The target is a GIY-YIG domain-containing protein from Bacteroidota, and the sequence used may represent a single domain.

Target sequence: MDEFVVYILYPKKFSKNYTGFTSNLVARFNSHNLLETKGYTLKFRPWKVIHVEFFDSKSKAMKSEKHLKTSIGRDFIQKLITNR

Starting design, a 75-residue minibinder: QEERERRRRMHEAMDKAMEILGDKSLSMEEKRARLRALRKEYGVRLRGPFRYPPPFVDLNSEDLEAFLDFVYESQ

A model of the two together, with the target as the first chain:
């Protein structure tokens, strides 16, 4: 079965987050934390995975990522980040 | 309802998988063997979207790979 995941990253030291879609979460996570030499995620290392959604199709994963980037999705992400 | 029960069992299986992956006394070979048995016991099968809370254990790349294999039937 092919992997399709939507993930949310959060660094404890900063008030930031990152939402992405990938077909290889391990490679993508290592890219964000170790291998990339430029870009947004480099600035706020190290990152933790705080949310994963598992899908059996690319189109469903892409739809969920798009929803997470709406105002409703951003509210959901802020609630995940607010640890109480 | 049957779908609600399947989701509840899936959540329970995920929680148990995290316990296995967080056990520092287990080698990766032992972790993967226990995950395969757990997958069989619970009939883990991804059918449509499934949201799981953030890992409660600090997973390294090998643990994360084993977890994704557990969810996606990679073997």
């Amino acid at each position: 079965m092919d992997e399709f995941v939507v993930y949310i990253l959060y660094p404890k030291k900063f008030s930031k987050n990152y939402t992405g879609f990938t077909s290889n979460l391990v490679a993508r996570f290592n890219s964000h934390n170790l291998l990339e030499t430029k870009g947004y995620t480099l600035k706020f290392r190290p990152w933790k995975v705080i949310h994963v959604e598992f899908f059996d199709s690319k189109s469903k994963a892409m739809k969920s990522e798009k929803h997470l980037k709406t105002s409703i999705g951003r509210d959901f992400i802020q609630k995940l980040i607010t640890n109480r | 309802q049957e779908e609600r029960e399947r989701r509840r069992r899936m959540h329970e299986a995920m929680d148990k998988a995290m316990e296995i992956l967080g056990d520092k006394s287990l080698s990766m070979e032992e972790k993967r063997a226990r995950l395969r048995a757990l997958r069989k016991e619970y009939g883990v099968r991804l059918r449509g979207p499934f949201r799981y809370p953030p890992p409660f254990v600090d997973l390294n790349s090998e643990d994360l790979e084993a977890f994704l294999d557990f969810v996606y039937e990679s073997q």

The site centers on the target strand running from Lys48 to Phe55, with neighboring loops and helices. A short binder strand pairs with it, while the binder's third helix lies across target Leu25, Val26, Phe29 and Phe54. All structures and binding effects here are computed, and none is measured. The starting design is the first baseline.

## Mutant 1: Arg51Phe and Glu65Val

With Arg51Phe and Glu65Val, the interface is predicted to become much weaker. In the baseline, Arg51 on the binder strand rests against target His51 and forms a salt bridge with target Glu53, while Glu65 on the third helix touches target Val26. Both charges give way to hydrophobic groups, and the mutant cannot be placed reliably. The two effects are not separable here.

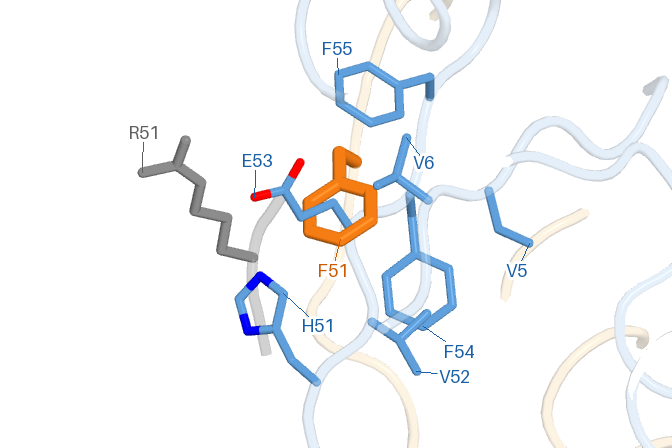
Arg51Phe, overlaid on the baseline pose near target His51, Glu53 and Phe55, with the old side chain gray, the new one orange and target residues blue. Each close-up shows one of several predicted models, with close polar atoms joined by dashes; the description keeps to bonds found in a majority of the models.

## Mutant 2: Arg51Met

The predicted change in binding for Arg51Met is a decrease. Methionine is long and flexible but cannot pair with the negative charge of target Glu53. That loss is a plausible cause, although there is no dependable bound structure to confirm it.

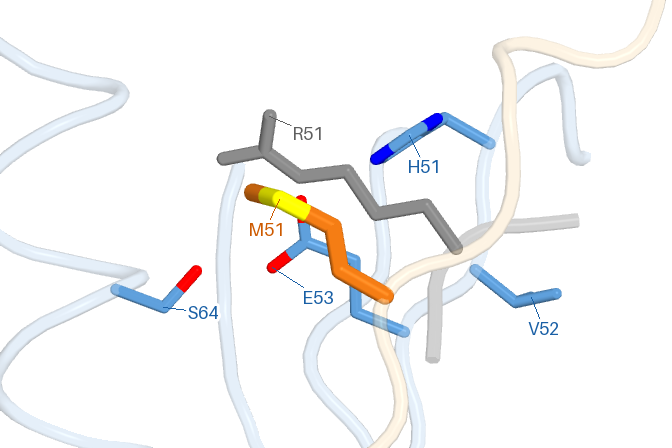
Arg51Met near target His51, Val52 and Glu53.

## Mutant 3: Pro53Met and Pro54Leu

Relative to the baseline, Pro53Met with Pro54Leu seems to favor complex formation in the model. Binder Pro53 has no consistent partner, whereas Met53 reaches target Leu80. Just past the binder strand, Pro54 touches only target Ile50, but Leu54 covers target Val49 through His51 and Val52. Its backbone also hydrogen-bonds to the target's Ile50 backbone and Arg84.

Proline lacks a backbone NH, so replacing it probably extends the strand pairing, though neither mutation is tested alone. This mutant becomes the baseline.

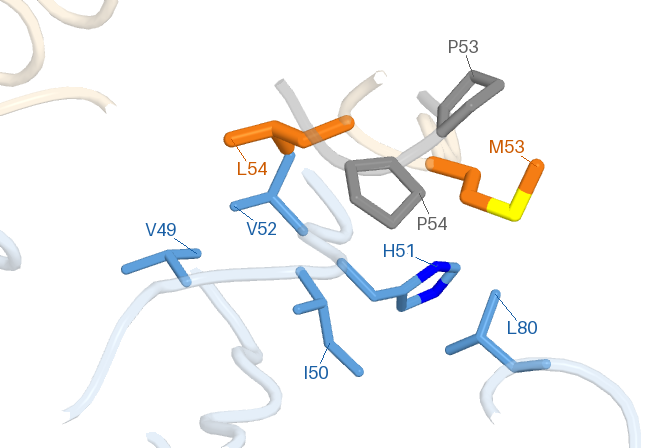
Pro54Leu and Pro53Met with target Val49 through Val52 and Leu80.

## Mutant 4: Pro49Leu

For Pro49Leu, the computed verdict is worse binding. Either residue in this binder loop lies against target Phe55, and binder Met14 loses contact with target Phe54. The local contacts offer little explanation, but proline's rigid ring may help shape the loop.

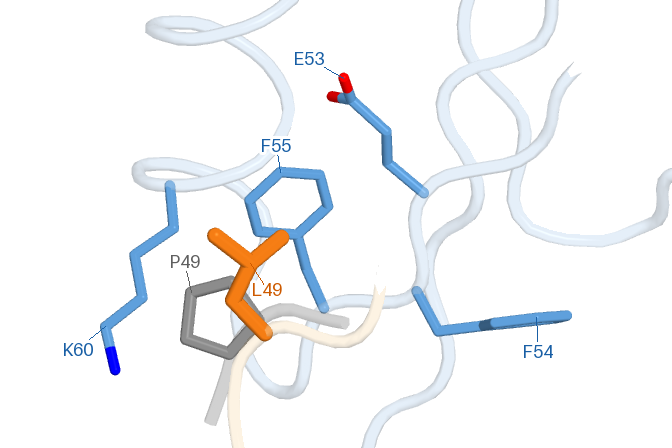
Pro49Leu near target Glu53, Phe54 and Phe55.

## Mutant 5: Met53Leu and Tyr72Arg

Should the binder carry Met53Leu and Tyr72Arg, its affinity is expected to fall. Leu53 still touches target Leu80. Tyr72, just beyond the binder's third helix, contacts target Met1, Asp2, Glu3, Val5 and Phe54 and hydrogen-bonds to the backbone of target Phe4 and Phe55. Arginine replaces all this with a salt bridge to target Glu3.

Elsewhere, binder Asp58 meets target Lys12, and binder Met14 leaves target Phe54. Losing the aromatic ring is the likelier cost, but the pair does not isolate it.

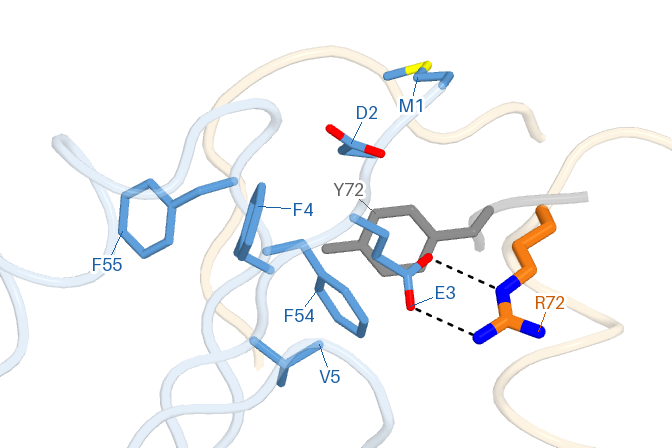
Tyr72Arg with target Met1 through Val5, Phe54 and Phe55.

## Mutant 6: Ser61Trp and Tyr72Lys

If Ser61Trp and Tyr72Lys are introduced, binding is predicted to weaken. On the binder's third helix, Ser61 hydrogen-bonds to target Asn30, while tryptophan instead leans on target Phe29 and Asn30. Lys72 keeps only target Glu3 among the tyrosine's partners, and binder Met14 again leaves target Phe54. Either mutation could be responsible.

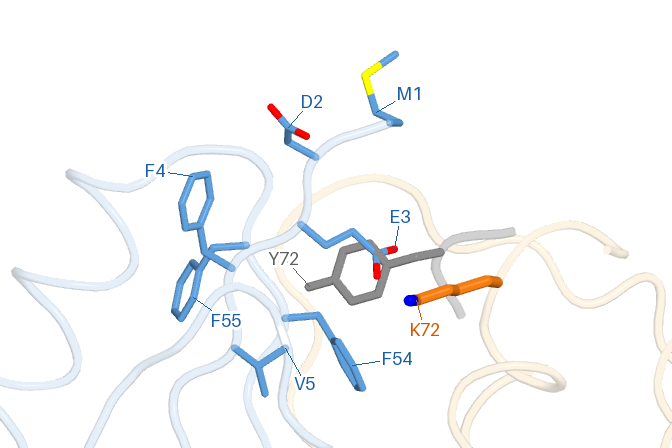
Tyr72Lys with target Met1 through Val5, Phe54 and Phe55.

## Mutant 7: Phe67Leu and Tyr72Ile

Under Phe67Leu and Tyr72Ile, the modelled interface becomes weaker. Phe67 on the binder's third helix touches target Phe54, but the smaller leucine finds no lasting contact. Ile72 touches only target Glu3. Binder Leu64 shifts from target Leu25 to Val49, and binder Met14 and Leu54 lose target Phe54 and His51, respectively. Removing two rings from around target Phe54 probably loosens the packing.

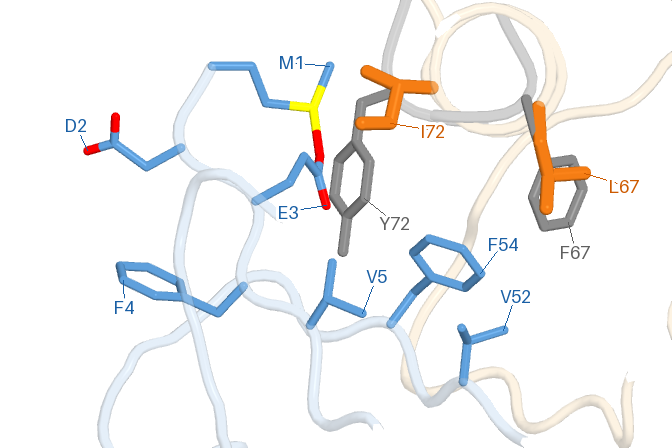
Tyr72Ile and Phe67Leu near target Glu3, Val52 and Phe54.

## Mutant 8: Phe50Lys

Phe50Lys brings a large decrease in predicted binding. Binder Phe50 pairs backbone to backbone with target Phe54, and the mutant has no trustworthy placement. Lysine could make the same bond, so that contact does not explain the result. A charge may be poorly tolerated at this strand position.

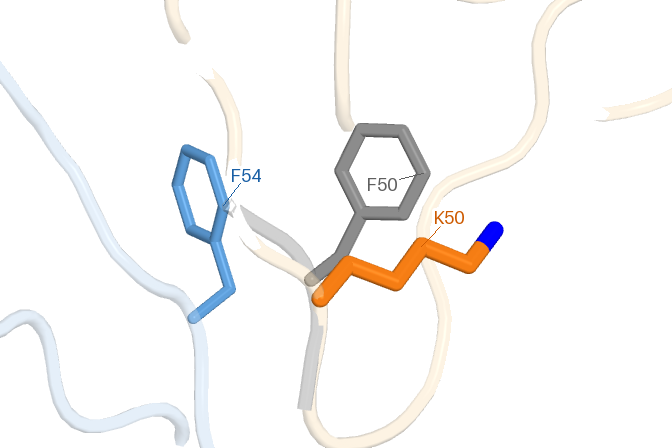
Phe50Lys beside target Phe54.

## Mutant 9: Gly48Arg

Compared with the baseline, Gly48Arg is predicted to favor complex formation strongly. The glycine in this binder loop only grazes target Phe54 and Asp56. Arginine lies along target Phe54, Phe55 and Asp56 and forms a salt bridge with target Glu3. Added packing, charge pairing and a less flexible backbone may each contribute.

Binder Met14 loses target Phe54 here too, so that contact appears dispensable. This mutant becomes the baseline.

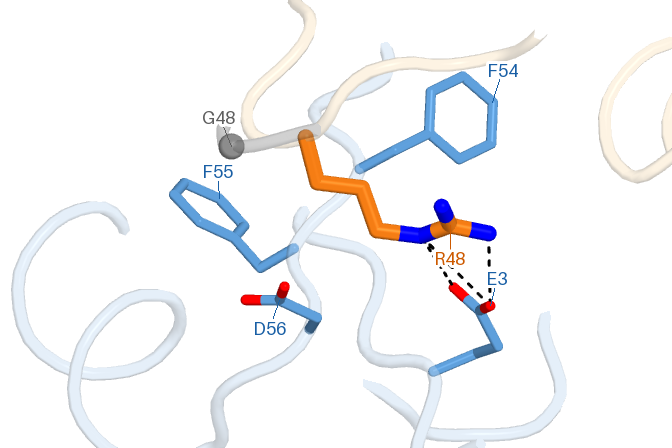
Gly48Arg with target Glu3, Phe54, Phe55 and Asp56.

## Mutant 10: Arg48Ser and Leu54Asn

Arg48Ser with Leu54Asn comes out far worse in the prediction. Binder Ser48 keeps target Phe55 and Asp56 but loses target Glu3 and Phe54. Binder Asn54 stays paired with target Ile50 and hydrogen-bonds to the backbone of target Val49, yet no longer packs against that valine or target His51 and Val52. The new bond apparently cannot offset the combined losses.

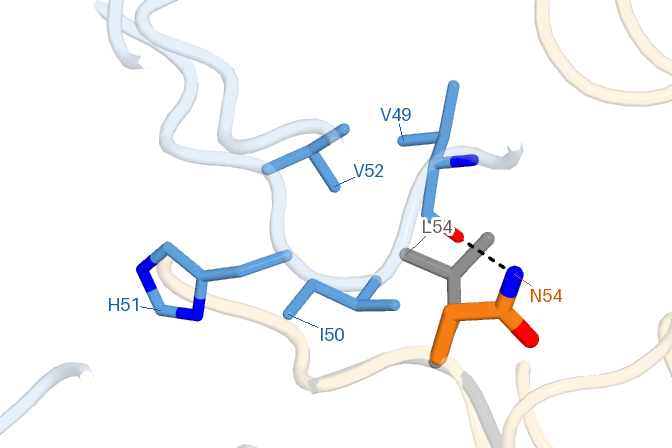
Leu54Asn along target Val49 through Val52.

## Mutant 11: Tyr72Arg

Should the binder carry Tyr72Arg alone, its predicted affinity falls. In the current baseline, the tyrosine rests against target Glu3 and Phe54, whereas arginine makes only a salt bridge to that glutamate. With the mutation now isolated, aromatic packing appears more valuable here than charge pairing.

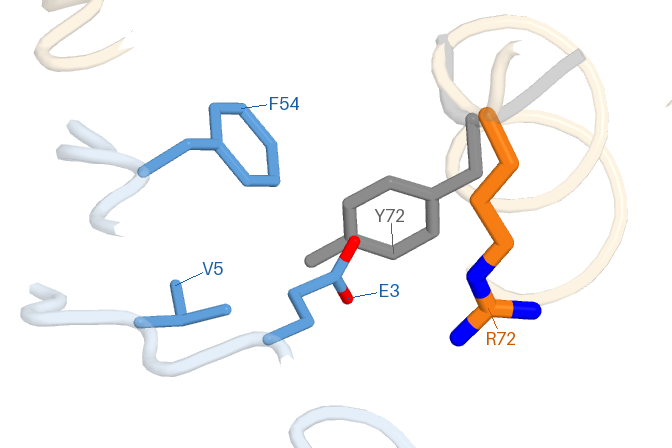
Tyr72Arg near target Glu3, Val5 and Phe54.

## Mutant 12: Arg51Lys

If Arg51Lys is introduced, binding is expected to stay about the same. Both side chains lie against target Glu53. Given the decline with methionine, a positive charge near this glutamate seems to be the useful feature. The baseline keeps arginine.

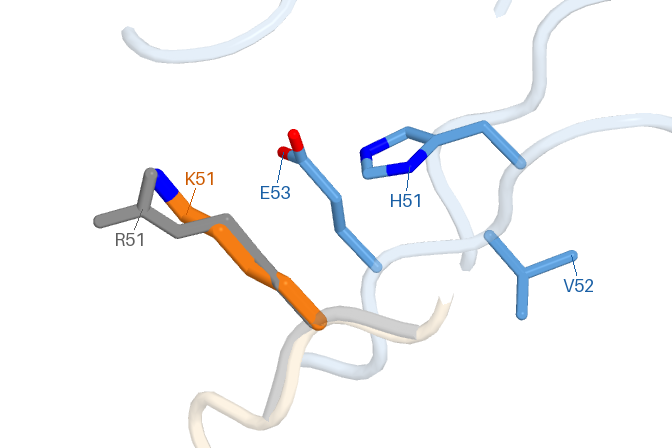
Arg51Lys beside target His51, Val52 and Glu53.

## Mutant 13: Val71Phe

With Val71Phe, the computed interface becomes much weaker. Both residues reach target Phe54 from the binder's third helix. In the mutant, however, binder Leu46 loses that same ring, and binder Arg48 loses its salt bridge to target Glu3. The bulkier side chain probably crowds an already occupied patch.

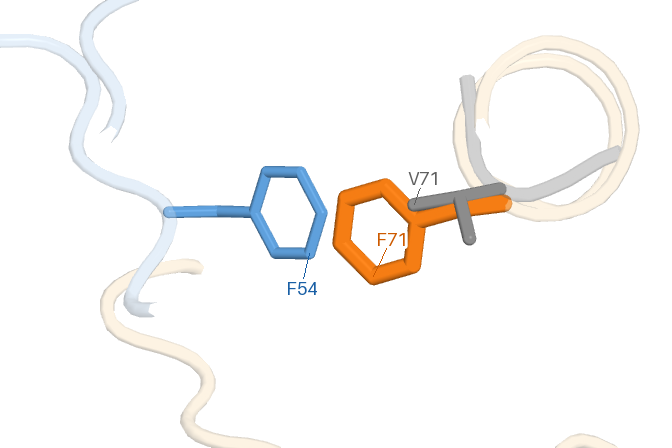
Val71Phe beside target Phe54.

## Mutant 14: Met53Asn

For Met53Asn, the predicted change in binding is an increase. Asparagine preserves this strand position's contact with target Leu80 and adds a hydrogen bond to target His51. Its short polar amide likely suits the histidine better than methionine does. This mutant becomes the baseline.

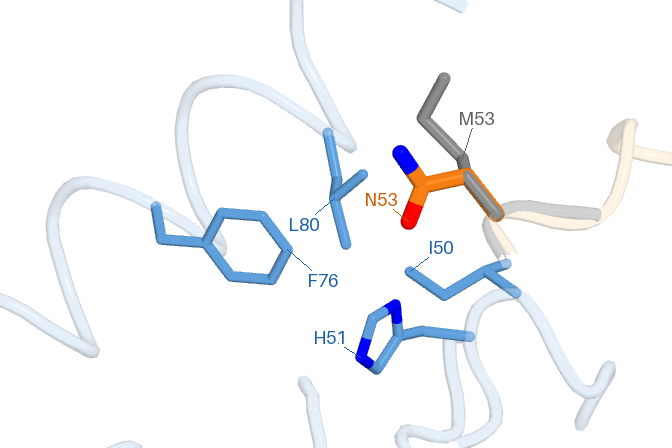
Met53Asn with target Ile50, His51, Phe76 and Leu80.

## Mutant 15: Leu54Tyr

Against the baseline, Leu54Tyr seems to strongly disfavor the modelled complex. Tyrosine keeps the backbone bond to target Ile50 and most of leucine's partners, but loses target His51. Nearby, binder Tyr52 loses its backbone hydrogen bond to target His51 and its packing against target Val52. The large ring may distort the fit between the strands.

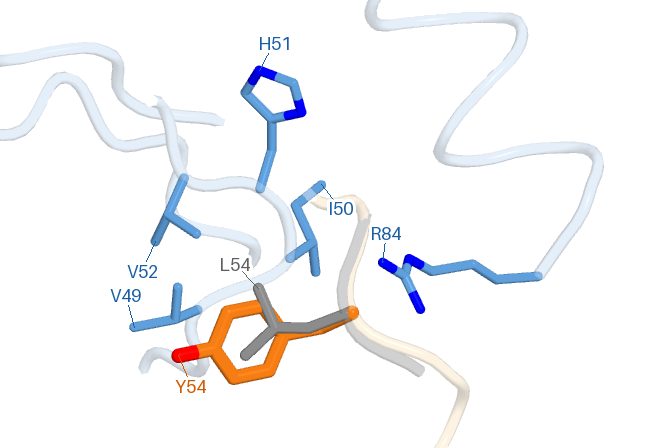
Leu54Tyr with target Val49 through Val52 and Arg84.

## Mutant 16: Arg48Pro

For Arg48Pro, the prediction is essentially no difference. Proline retains target Phe55 and Asp56 while giving up target Phe54 and the salt bridge to target Glu3. That bridge therefore looks optional, perhaps because proline compensates by stiffening the loop. The baseline keeps arginine.

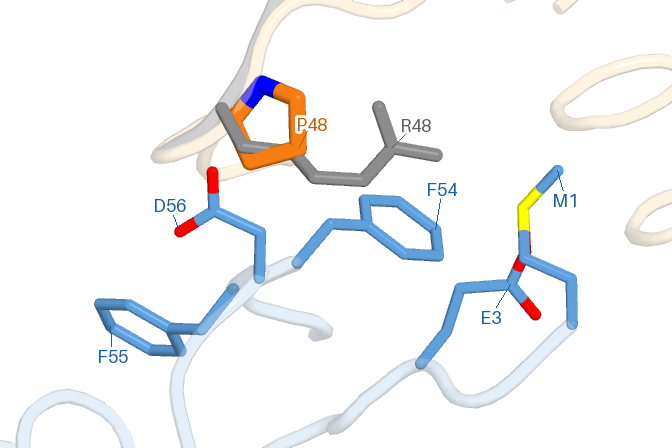
Arg48Pro near target Glu3, Phe54, Phe55 and Asp56.

## Mutant 17: Phe50Met

Should the binder carry Phe50Met, its affinity is predicted to hold steady. Methionine keeps the backbone bond to target Phe54 and also packs against it. Binder Phe56 gains target Ile81, while binder Tyr52 loses its packing against target Val52. The contrast with lysine suggests that hydrophobicity matters here more than a ring. The baseline is unchanged.

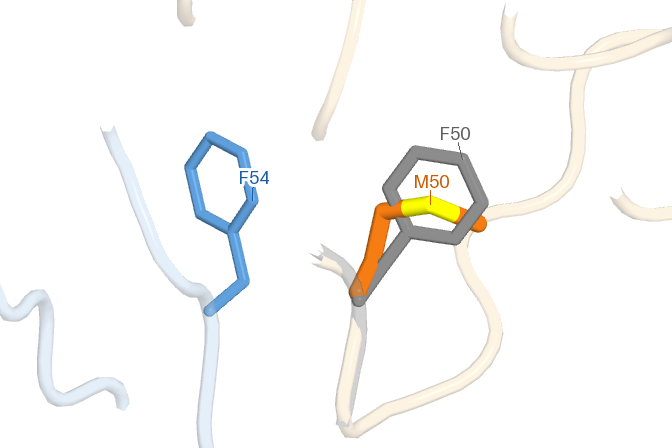
Phe50Met beside target Phe54.

## Mutant 18: Phe56Ala

If Phe56Ala is introduced, computed binding stays about the same. This binder loop phenylalanine contacts target Tyr10, Ile50 and Arg84, while alanine merely brushes the arginine. New hydrogen bonds from the backbone of binder Leu54 and Pro55 to target Arg84 may make up the difference. The mutation is not kept.

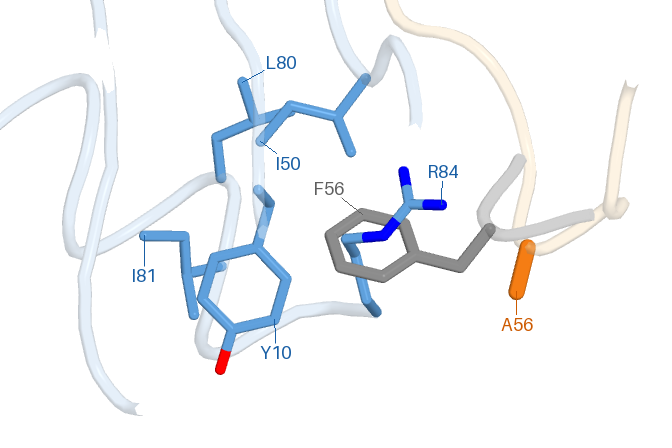
Phe56Ala near target Tyr10, Ile50 and Arg84.

## The resulting design

The best design is mutant 14, which differs from the start by Gly48Arg, Pro53Asn and Pro54Leu. It is predicted to bind far better than the start, with a confidently modelled interface.

Final sequence: QEERERRRRMHEAMDKAMEILGDKSLSMEEKRARLRALRKEYGVRLRRPFRYNLPFVDLNSEDLEAFLDFVYESQ

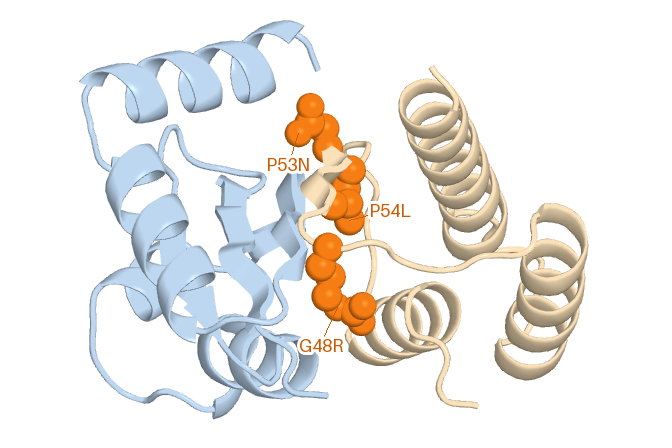
The final complex, with the target pale blue, the binder pale orange and side chains that differ from the start as orange spheres.

## What this target wants

The predictions favor a binder whose positions 50, 52 and 54 pair through the backbone with target Phe54, Val52 and Ile50. Along this stretch of the binder, they prefer a hydrophobic residue at 50, a positive charge at 51 facing target Glu53, asparagine at 53 for target His51, and leucine at 54. In the preceding loop, they favor arginine or proline over glycine at 48, and proline at 49.

The binder's third helix covers target Leu25, Val26 and Phe29 with Leu64, assisted by Leu68. Beside target Phe54, the predictions favor a compact valine at binder position 71 and an aromatic tyrosine at 72, while the ring at binder position 56 appears optional. They disfavor lysine at 50, loss of charge at 51, large rings at 54 or 71, and trading the tyrosine at 72 for a salt bridge.